Target: HicA family toxin of a type II toxin-antitoxin system, from Chitinophaga (possibly one domain of the full protein): MNNLSSSGVSLDTFRSFLLSKGFQFRFIPGGFEKWARPGKDRPVIIRMYQDPVPQFIVRTALRGILLRQEELQAFIDQELA
Starting binder, a nanobody numbered sequentially along the chain: QVQLVESGGGSVQPGESLRLSCQASGRTFRIIGGAWYRQAPGKQRELVARILPRGGILYGDSAWGRFTISRDNTRNTVYLQMTSLNVEDTAVYYCNGKLASVDDPRDRREYWGRGTQVTVSS

The predicted pose of the binder on its target:
């Protein structure tokens, strides 16, 4: 069974995914982290210490940066292999 | 039992360099990822740098261009190389390590070091 849809994505895996897509990390106050890249995408903002990143948050973030769930799942499958 | 042992802190003058080390003790767990945080008096703890299990690196705003995080798997150690230090870098630096059991790599734990003081003053 694919755990992505039921439990979310580990924080380090999601960070690695964002790096693979050209996003850059910045700290922001309040225990959040901001990920941005050149272009028209919205920044991704997630909690710095919430692990795993809940599936709702992952889905919302992907929609905001115009990436599909299947792309993240492929990244997860490749990282686990 | 595993412990994170920090070393390399101390007092230096502005412009000088320091290398902080964070080593996981024993042979039961290995470091698969790590981070350095710092907390100056009167300020909130902040991320300085993090190295992810797959080698991706995050730098906090304070570390840009001056600090480098690295990992040496043979020594089970995470390093923070600090250059061009200034007074604003004075803080207690904390190691945060993500460790995996050698016997069961799915058994992953996160530990904090006790901190090491870095003081930059003229």
């Amino acid at each position: 069974m694919n755990n992505l849809s039921s439990s979310g994505v580990s924080l380090d895996t999601f960070r690695s995914f964002l790096l693979s897509k050209g996003f850059q990390f910045r700290f922001i106050p309040g225990g959040f982290e901001k990920w941005a890249r050149p272009g028209k995408d919205r920044p991704v903002i997630i909690r710095m210490y919430q692990d795993p990143v809940p599936q709702f948050i992952v889905r919302t973030a992907l929609r905001g940066i115009l990436l599909r769930q299947e792309e993240l799942q492929a990244f997860i499958d490749q990282e686990l292999a | 039992q595993v412990q994170l042992v920090e070393s390399g802190g101390g007092s230096v003058q502005p412009g000088e360099s320091l290398r902080l080390s964070c080593q996981a003790s024993g042979r039961t767990f290995r470091i698969i990822g790590g981070a350095w945080y710092r907390q100056a008096p009167g300020k909130q703890r902040e991320l300085v740098a993090r190295i992810l299990p797959r080698g991706g690196i995050l730098y906090g705003d304070s570390a840009w261009g001056r600090f480098t995080i690295s990992r040496d798997n043979t020594r089970n150690t995470v390093y923070l190389q600090m250059t061009s230090l200034n007074v604003e870098d004075t803080a207690v630096y904390y190691c945060n390590g993500k460790l995996a059991s050698v016997d069961d790599p799915r058994d992953r734990r996160e530990y904090w070091g006790r901190g090491t003081q870095v003081t930059v003053s003229s």

Everything below, structures and outcomes alike, was computed rather than measured: binding was judged by a model's score of the interface.

### Design 1: G56Y

The first replacement put a tyrosine at Gly56 of the binder, in the second binding loop (CDR2). The model had not settled on a placement for the starting binder, so what Gly56 touched could not be read. The replacement was predicted to weaken binding, and the starting binder remained the best design so far. The new complex had no reliable placement either, so the contacts offer no explanation.

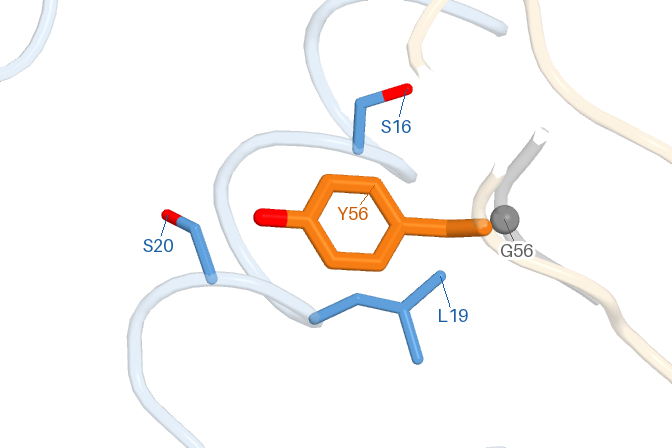
G56Y in the binder, with the old side chain in gray, the new one in orange, and target residues Ser16, Leu19 and Ser20 in blue. Dashes in these pictures mark polar contacts in a single prediction; some don't hold up in repeat predictions, and the text doesn't count them.

### Design 2: P53K

Next, Pro53 of the binder, also in CDR2, was replaced by lysine in the starting binder. This exchanged a rigid, uncharged residue for a long, positively charged one; the contacts of Pro53 were still unknown. The replacement was computed to be unfavorable and was not carried forward. With no dependable pose before or after, the cause stayed open.

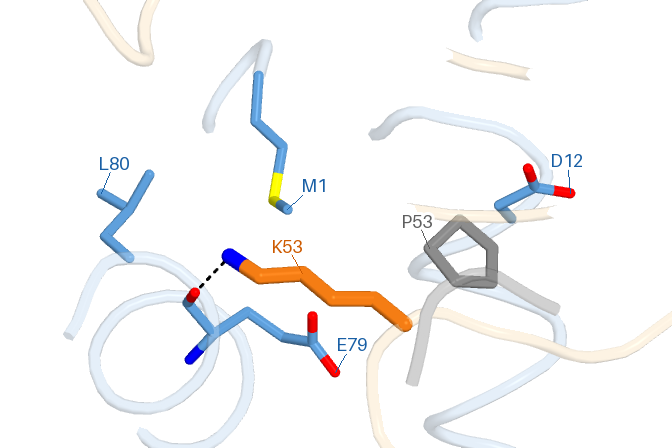
P53K in the binder, with target residues Met1, Asp12, Glu79 and Leu80.

### Design 3: R54N

At the neighboring CDR2 position, Arg54 of the binder became asparagine, which is shorter and has no charge. Again, no trustworthy contacts were available for the old residue. Predicted binding was essentially unchanged, so the starting binder stayed in place. Without a settled pose, this could not show whether Arg54 mattered at the interface.

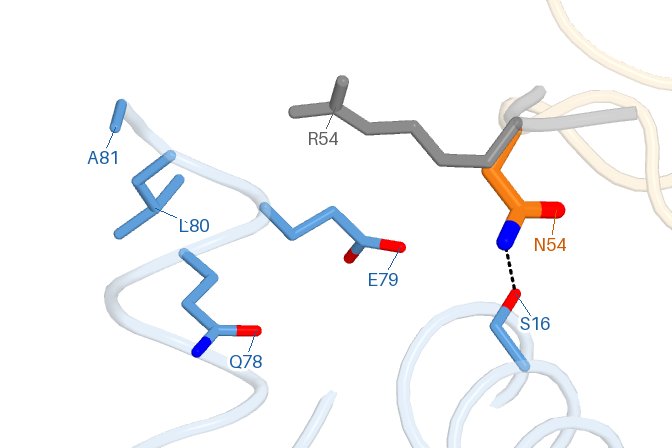
R54N in the binder, with target residues Ser16, Gln78, Glu79, Leu80 and Ala81.

### Design 4: R50W + Y59R

Two CDR2 residues of the binder were changed together: Arg50 to tryptophan and Tyr59 to arginine. One position lost a positive charge and gained a large aromatic ring, while the other did the reverse. The pair was predicted to weaken binding, and the starting binder was kept. The model placed neither version with confidence, and nothing here separates the effect of one replacement from the other.

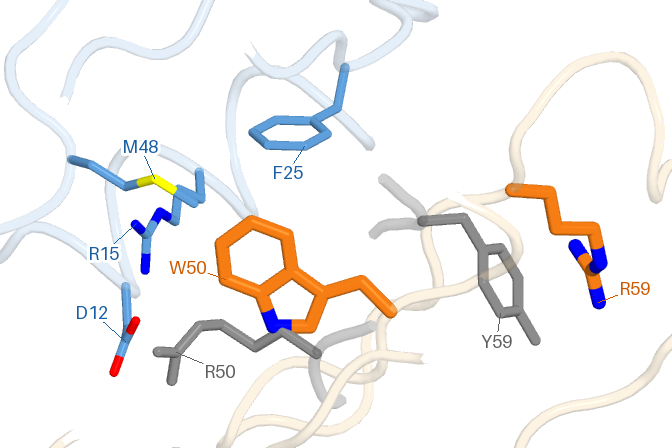
R50W and Y59R in the binder, with target residues Asp12, Arg15, Phe25 and Met48.

### Design 5: L58F

Leu58 of the binder, towards the end of CDR2, was replaced by phenylalanine in the starting binder. Both side chains are nonpolar, but phenylalanine is larger and aromatic. The contacts of Leu58 had not been resolved. The replacement was predicted to strengthen binding, and this became the best design so far.

A defined interface now appeared, with Phe58 packed against Arg15, Leu19, Phe25 and Trp35 of the target. A likely reason is that the broad aromatic ring suited this largely nonpolar patch better than leucine did.

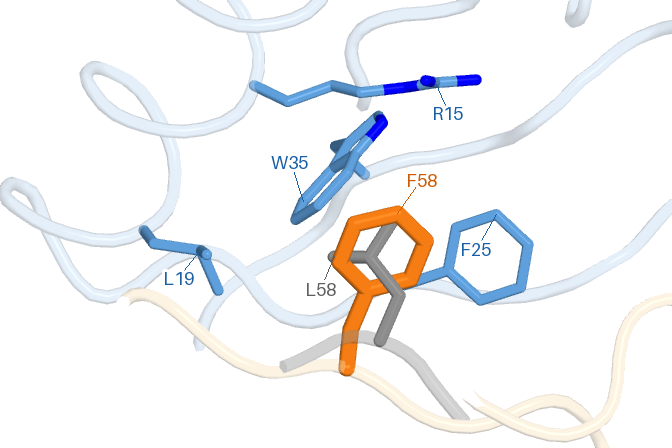
L58F in the binder, with target residues Arg15, Leu19, Phe25 and Trp35.

### Design 6: G56Y + Y59W

With Phe58 in place, tyrosine was tried again at Gly56 of the binder, this time together with tryptophan at Tyr59. Gly56 had made only slight contact with the target's Leu19, and Tyr59 had only grazed the target's Phe25. Together the replacements were computed to be favorable, and both were carried forward.

Tyr56 now lay against Ser16, Leu19, Ser20 and Phe75 of the target, whereas Trp59 still made only marginal contact with Phe25. The new contacts point to Tyr56, whose large side chain could reach a surface that glycine could not, but the two contributions were not separated.

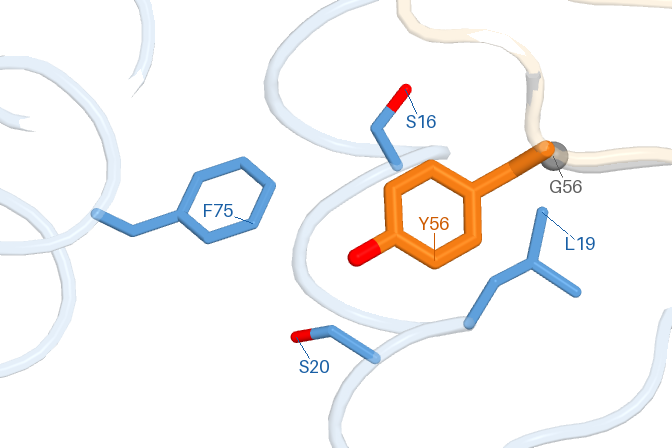
G56Y in the binder, with target residues Ser16, Leu19, Ser20 and Phe75.

### Design 7: P53L + Y56L

Leucine replaced both Pro53 and Tyr56 of the binder. In the best design so far, Pro53 rested against the target's Asp12, and Tyr56 covered Ser16, Leu19, Ser20 and Phe75. The pair was predicted to weaken binding greatly, so neither replacement was kept. The model no longer gave a reliable placement. Losing the tyrosine's aromatic, partly polar side chain may have contributed, but this design could not divide the loss between the two positions.

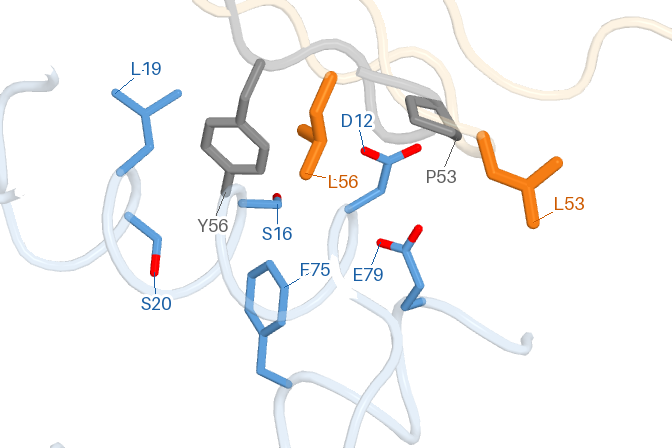
P53L and Y56L in the binder, with target residues Asp12, Ser16, Leu19, Ser20, Phe75 and Glu79.

### Design 8: Y56P

Tyr56 of the binder, still packed against Ser16, Leu19, Ser20 and Phe75 of the target, was then changed alone, to proline. By prediction this was strongly unfavorable, and Tyr56 was retained.

Pro56 kept only faint contact with Ser16 and Leu19. Elsewhere, the side chain of the binder's Arg54 gave up its packing on Phe75 and its hydrogen bond to that residue's backbone, bonding instead to the backbone of Glu79; the binder's Tyr37 came to pack on Met48. The smaller proline probably could not fill the space that tyrosine had occupied.

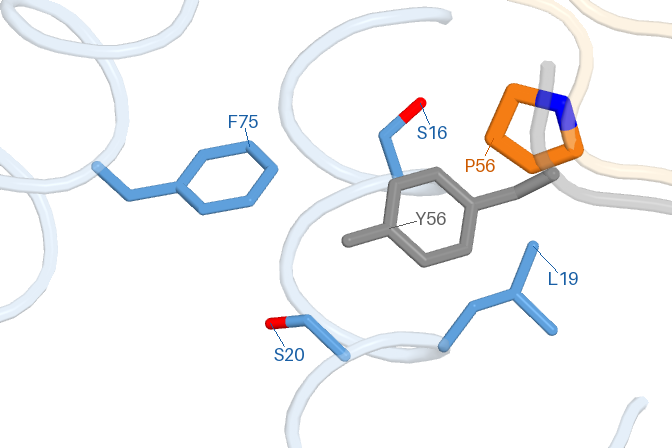
Y56P in the binder, with target residues Ser16, Leu19, Ser20 and Phe75.

### Design 9: F58D

Aspartate replaced Phe58 of the binder, the residue resting on Arg15, Leu19, Phe25 and Trp35 of the target. Binding was predicted to weaken greatly, and Phe58 stayed. No dependable pose remained. A small, negatively charged side chain is a poor substitute for an aromatic ring beside Leu19, Phe25 and Trp35, and the nearby positive charge of Arg15 evidently did not make up for it in the prediction.

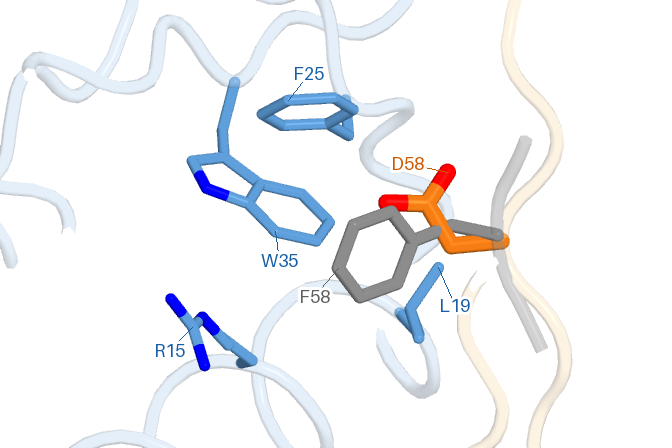
F58D in the binder, with target residues Arg15, Leu19, Phe25 and Trp35.

### Design 10: Y56L

Leucine was now tried at Tyr56 of the binder without any change at Pro53. The tyrosine's packing on Ser16, Leu19, Ser20 and Phe75 of the target was at stake. The single replacement was computed to be highly unfavorable and was dropped. The pose was lost, so no new contacts could be read. This showed that leucine at position 56 was enough by itself for a large predicted loss; bulk without an aromatic ring or hydroxyl apparently did not suffice.

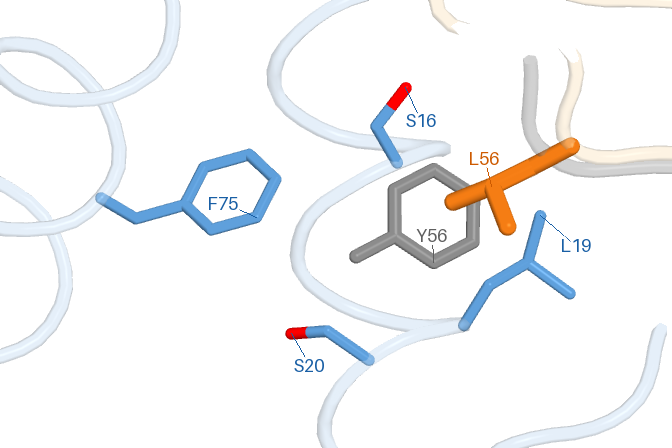
Y56L in the binder, with target residues Ser16, Leu19, Ser20 and Phe75.

### Design 11: F58H

Phe58 of the binder, against Arg15, Leu19, Phe25 and Trp35 of the target, was changed to histidine, which keeps an aromatic ring but makes it smaller and polar. A large weakening was predicted, leaving the best design so far unchanged. The model did not place this version reliably. The likely problem was polarity in a mostly nonpolar patch.

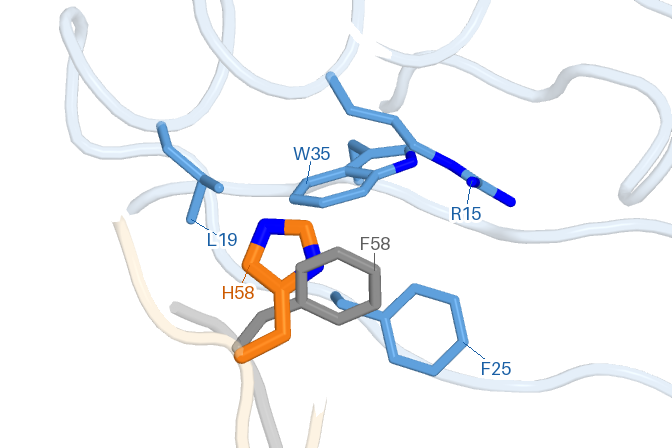
F58H in the binder, laid onto the earlier design's pose, with target residues Arg15, Leu19, Phe25 and Trp35.

### Design 12: R54H

Arg54 of the binder was replaced by histidine. The arginine had packed on Ser16, Phe75 and Glu79 of the target, formed a salt bridge with Glu79, and hydrogen-bonded through its side chain to the backbone of Phe75. The replacement was predicted to be strongly unfavorable, and Arg54 was kept. No confident arrangement survived. Histidine is shorter and less reliably charged, so it was probably a poor stand-in for arginine's several roles.

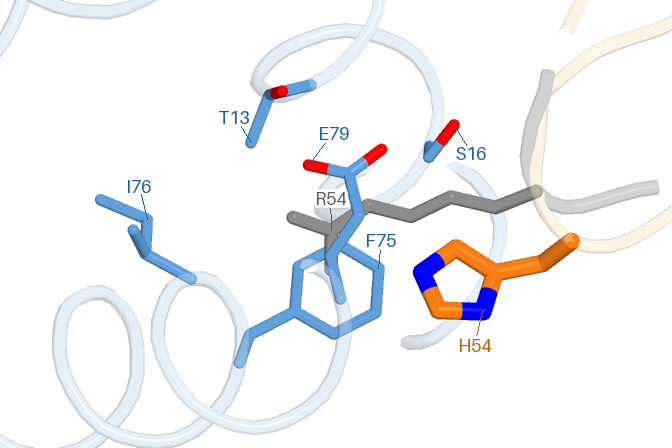
R54H in the binder, with target residues Thr13, Ser16, Phe75, Ile76 and Glu79.

### Design 13: R54T

Threonine was tried at the same place, putting at risk Arg54's salt bridge with the target's Glu79 and its contacts with Ser16 and Phe75. This too was computed to weaken binding greatly, and it was set aside. Thr54 did hydrogen-bond to Ser16 and pack on Ser16 and Glu79, but the contacts with Phe75 and the salt bridge were gone. A short, uncharged side chain could replace only part of what arginine had offered.

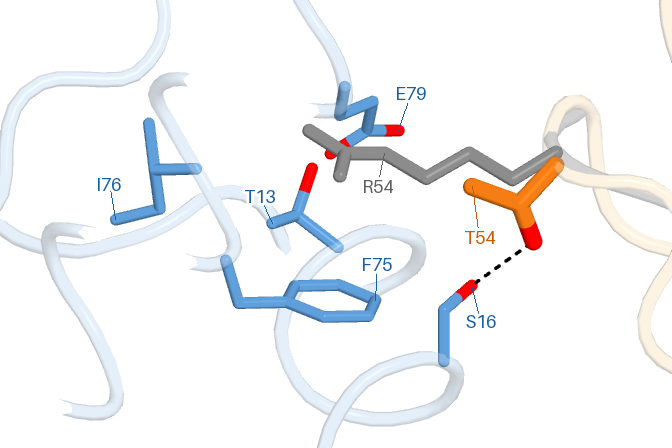
R54T in the binder, with target residues Thr13, Ser16, Phe75, Ile76 and Glu79.

### Design 14: Y56F

Tyr56 of the binder became phenylalanine, a change that removes only the hydroxyl group. The tyrosine had packed on Ser16, Leu19, Ser20 and Phe75 of the target. Despite the small chemical difference, the replacement was predicted to weaken binding greatly, and Tyr56 remained.

Phe56 packed on the same four residues, and the binder's Tyr37 even gained a hydrogen bond to the target's Tyr49. The contacts therefore do not explain the loss. The hydroxyl seemed to matter, but no hydrogen bond from it had been seen.

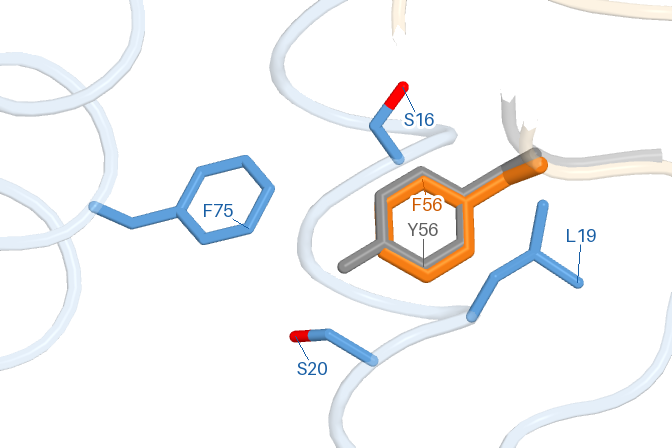
Y56F in the binder, with target residues Ser16, Leu19, Ser20 and Phe75.

### Design 15: P53K

Lysine returned at Pro53 of the binder, now in the improved background, where the proline packed on the target's Asp12. The replacement was predicted to be highly unfavorable and was not adopted. Opposite charges might have been expected to help beside Asp12, yet the model found no reliable pose, and the reason remained unclear.

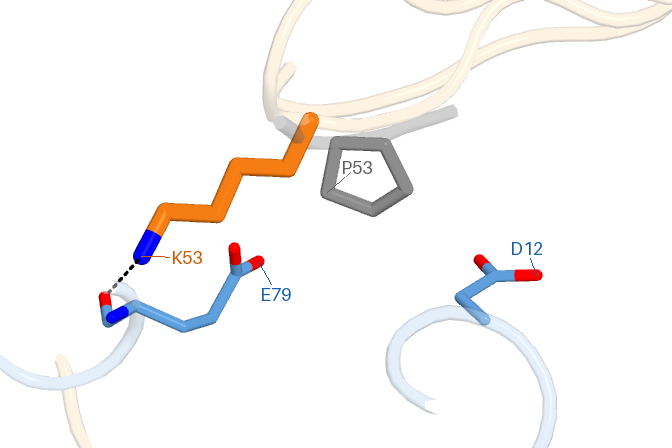
P53K in the binder, with target residues Asp12 and Glu79.

### Design 16: P53S

Serine, small and polar, then replaced Pro53 of the binder, whose contact was packing on the target's Asp12. Binding was predicted to strengthen, and P53S joined the best design so far. Ser53 formed two kinds of hydrogen bond to Asp12, one through its backbone and one through its side chain. These polar contacts plausibly suited the acidic residue better than proline's packing.

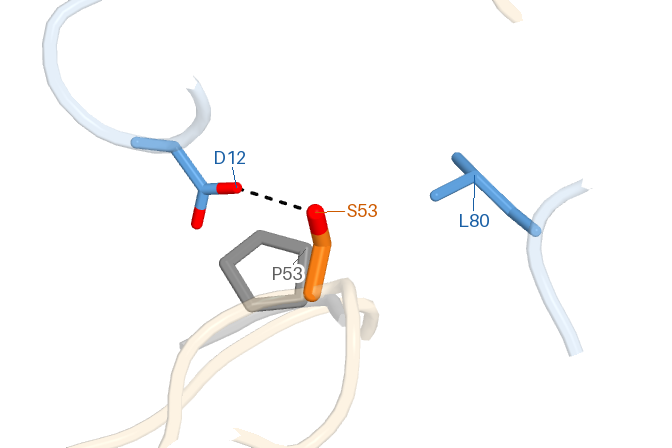
P53S in the binder, with target residues Asp12 and Leu80.

### Design 17: S53R

Arginine replaced the new Ser53 of the binder, which held the target's Asp12 through both backbone and side-chain hydrogen bonds. A large loss of binding was predicted, so Ser53 stayed. Arg53 kept the backbone hydrogen bond to Asp12 but not the side-chain one, and no salt bridge appeared in its place. The long side chain may simply have fitted less well than compact serine.

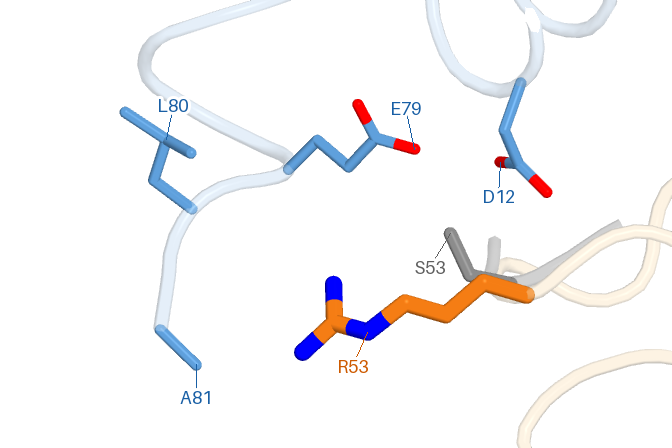
S53R in the binder, with target residues Asp12, Glu79, Leu80 and Ala81.

### Design 18: F58I

Finally, Phe58 of the binder, packed on Arg15, Leu19, Phe25 and Trp35 of the target, was replaced by isoleucine, which is nonpolar but not aromatic. The change was computed to be strongly unfavorable and was rejected. The confident pose disappeared. Nonpolar character alone was apparently not enough here; the flat aromatic ring seemed to matter as well.

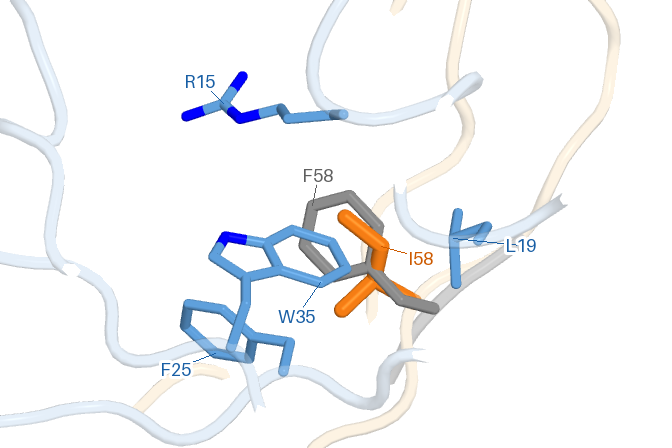
F58I in the binder, with target residues Arg15, Leu19, Phe25 and Trp35.

### The best design overall

The best design was the one reached with P53S, which also carried L58F, G56Y and Y59W. It was predicted to bind far better than the starting binder, with a confidently placed interface.

Final binder: QVQLVESGGGSVQPGESLRLSCQASGRTFRIIGGAWYRQAPGKQRELVARILSRGYIFWGDSAWGRFTISRDNTRNTVYLQMTSLNVEDTAVYYCNGKLASVDDPRDRREYWGRGTQVTVSS

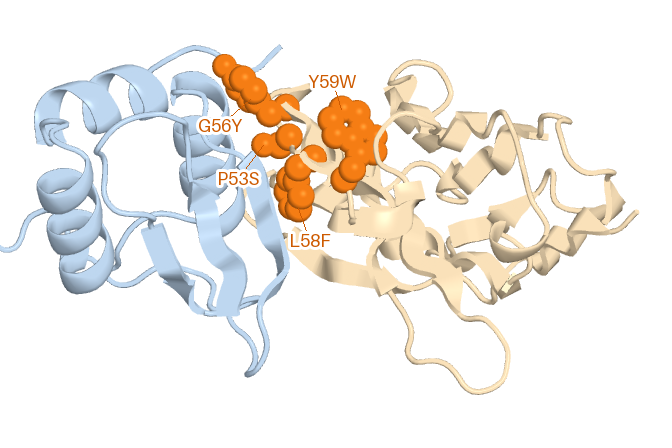
The whole final complex, with the target in pale blue, the binder in pale orange, and the side chains that differ from the start as orange spheres.

### What this target wants from a binder

The predictions favor a CDR2 that combines aromatic packing with well-placed polar contacts. Position 58 should be phenylalanine, set against the target's Arg15, Leu19, Phe25 and Trp35. Leucine was predicted to be weaker at the outset, and aspartate, histidine and isoleucine were all strongly unfavorable later. Both a nonpolar surface and an aromatic ring seem to be needed.

Position 56 favors tyrosine over Ser16, Leu19, Ser20 and Phe75, once Phe58 is present. Tyrosine was unfavorable in the starting binder, and its later gain came together with Y59W, so its own share is uncertain. Even so, leucine, proline and phenylalanine each cost much when they replaced it. The value of Trp59 was never isolated.

Position 53 favors small, polar serine beside Asp12. Lysine and arginine should be avoided there, despite their attractive charge. Position 54 favors arginine: in the final design its side chain packs on Ser16 and Phe75 and hydrogen-bonds to the backbone of Phe75 and Ile76. Histidine and threonine were poor replacements, although asparagine made no difference before the pose was defined.

Around these positions, the binder's Leu52 packs on Asp12, Arg15 and Ser16, its Leu47 packs on Phe25, and its Tyr37 hydrogen-bonds to Tyr49. The binder's Arg50 lies near the target's Arg15, a pairing of like charges that may be worth relieving, but the only change tried there, R50W alongside Y59R, was unfavorable.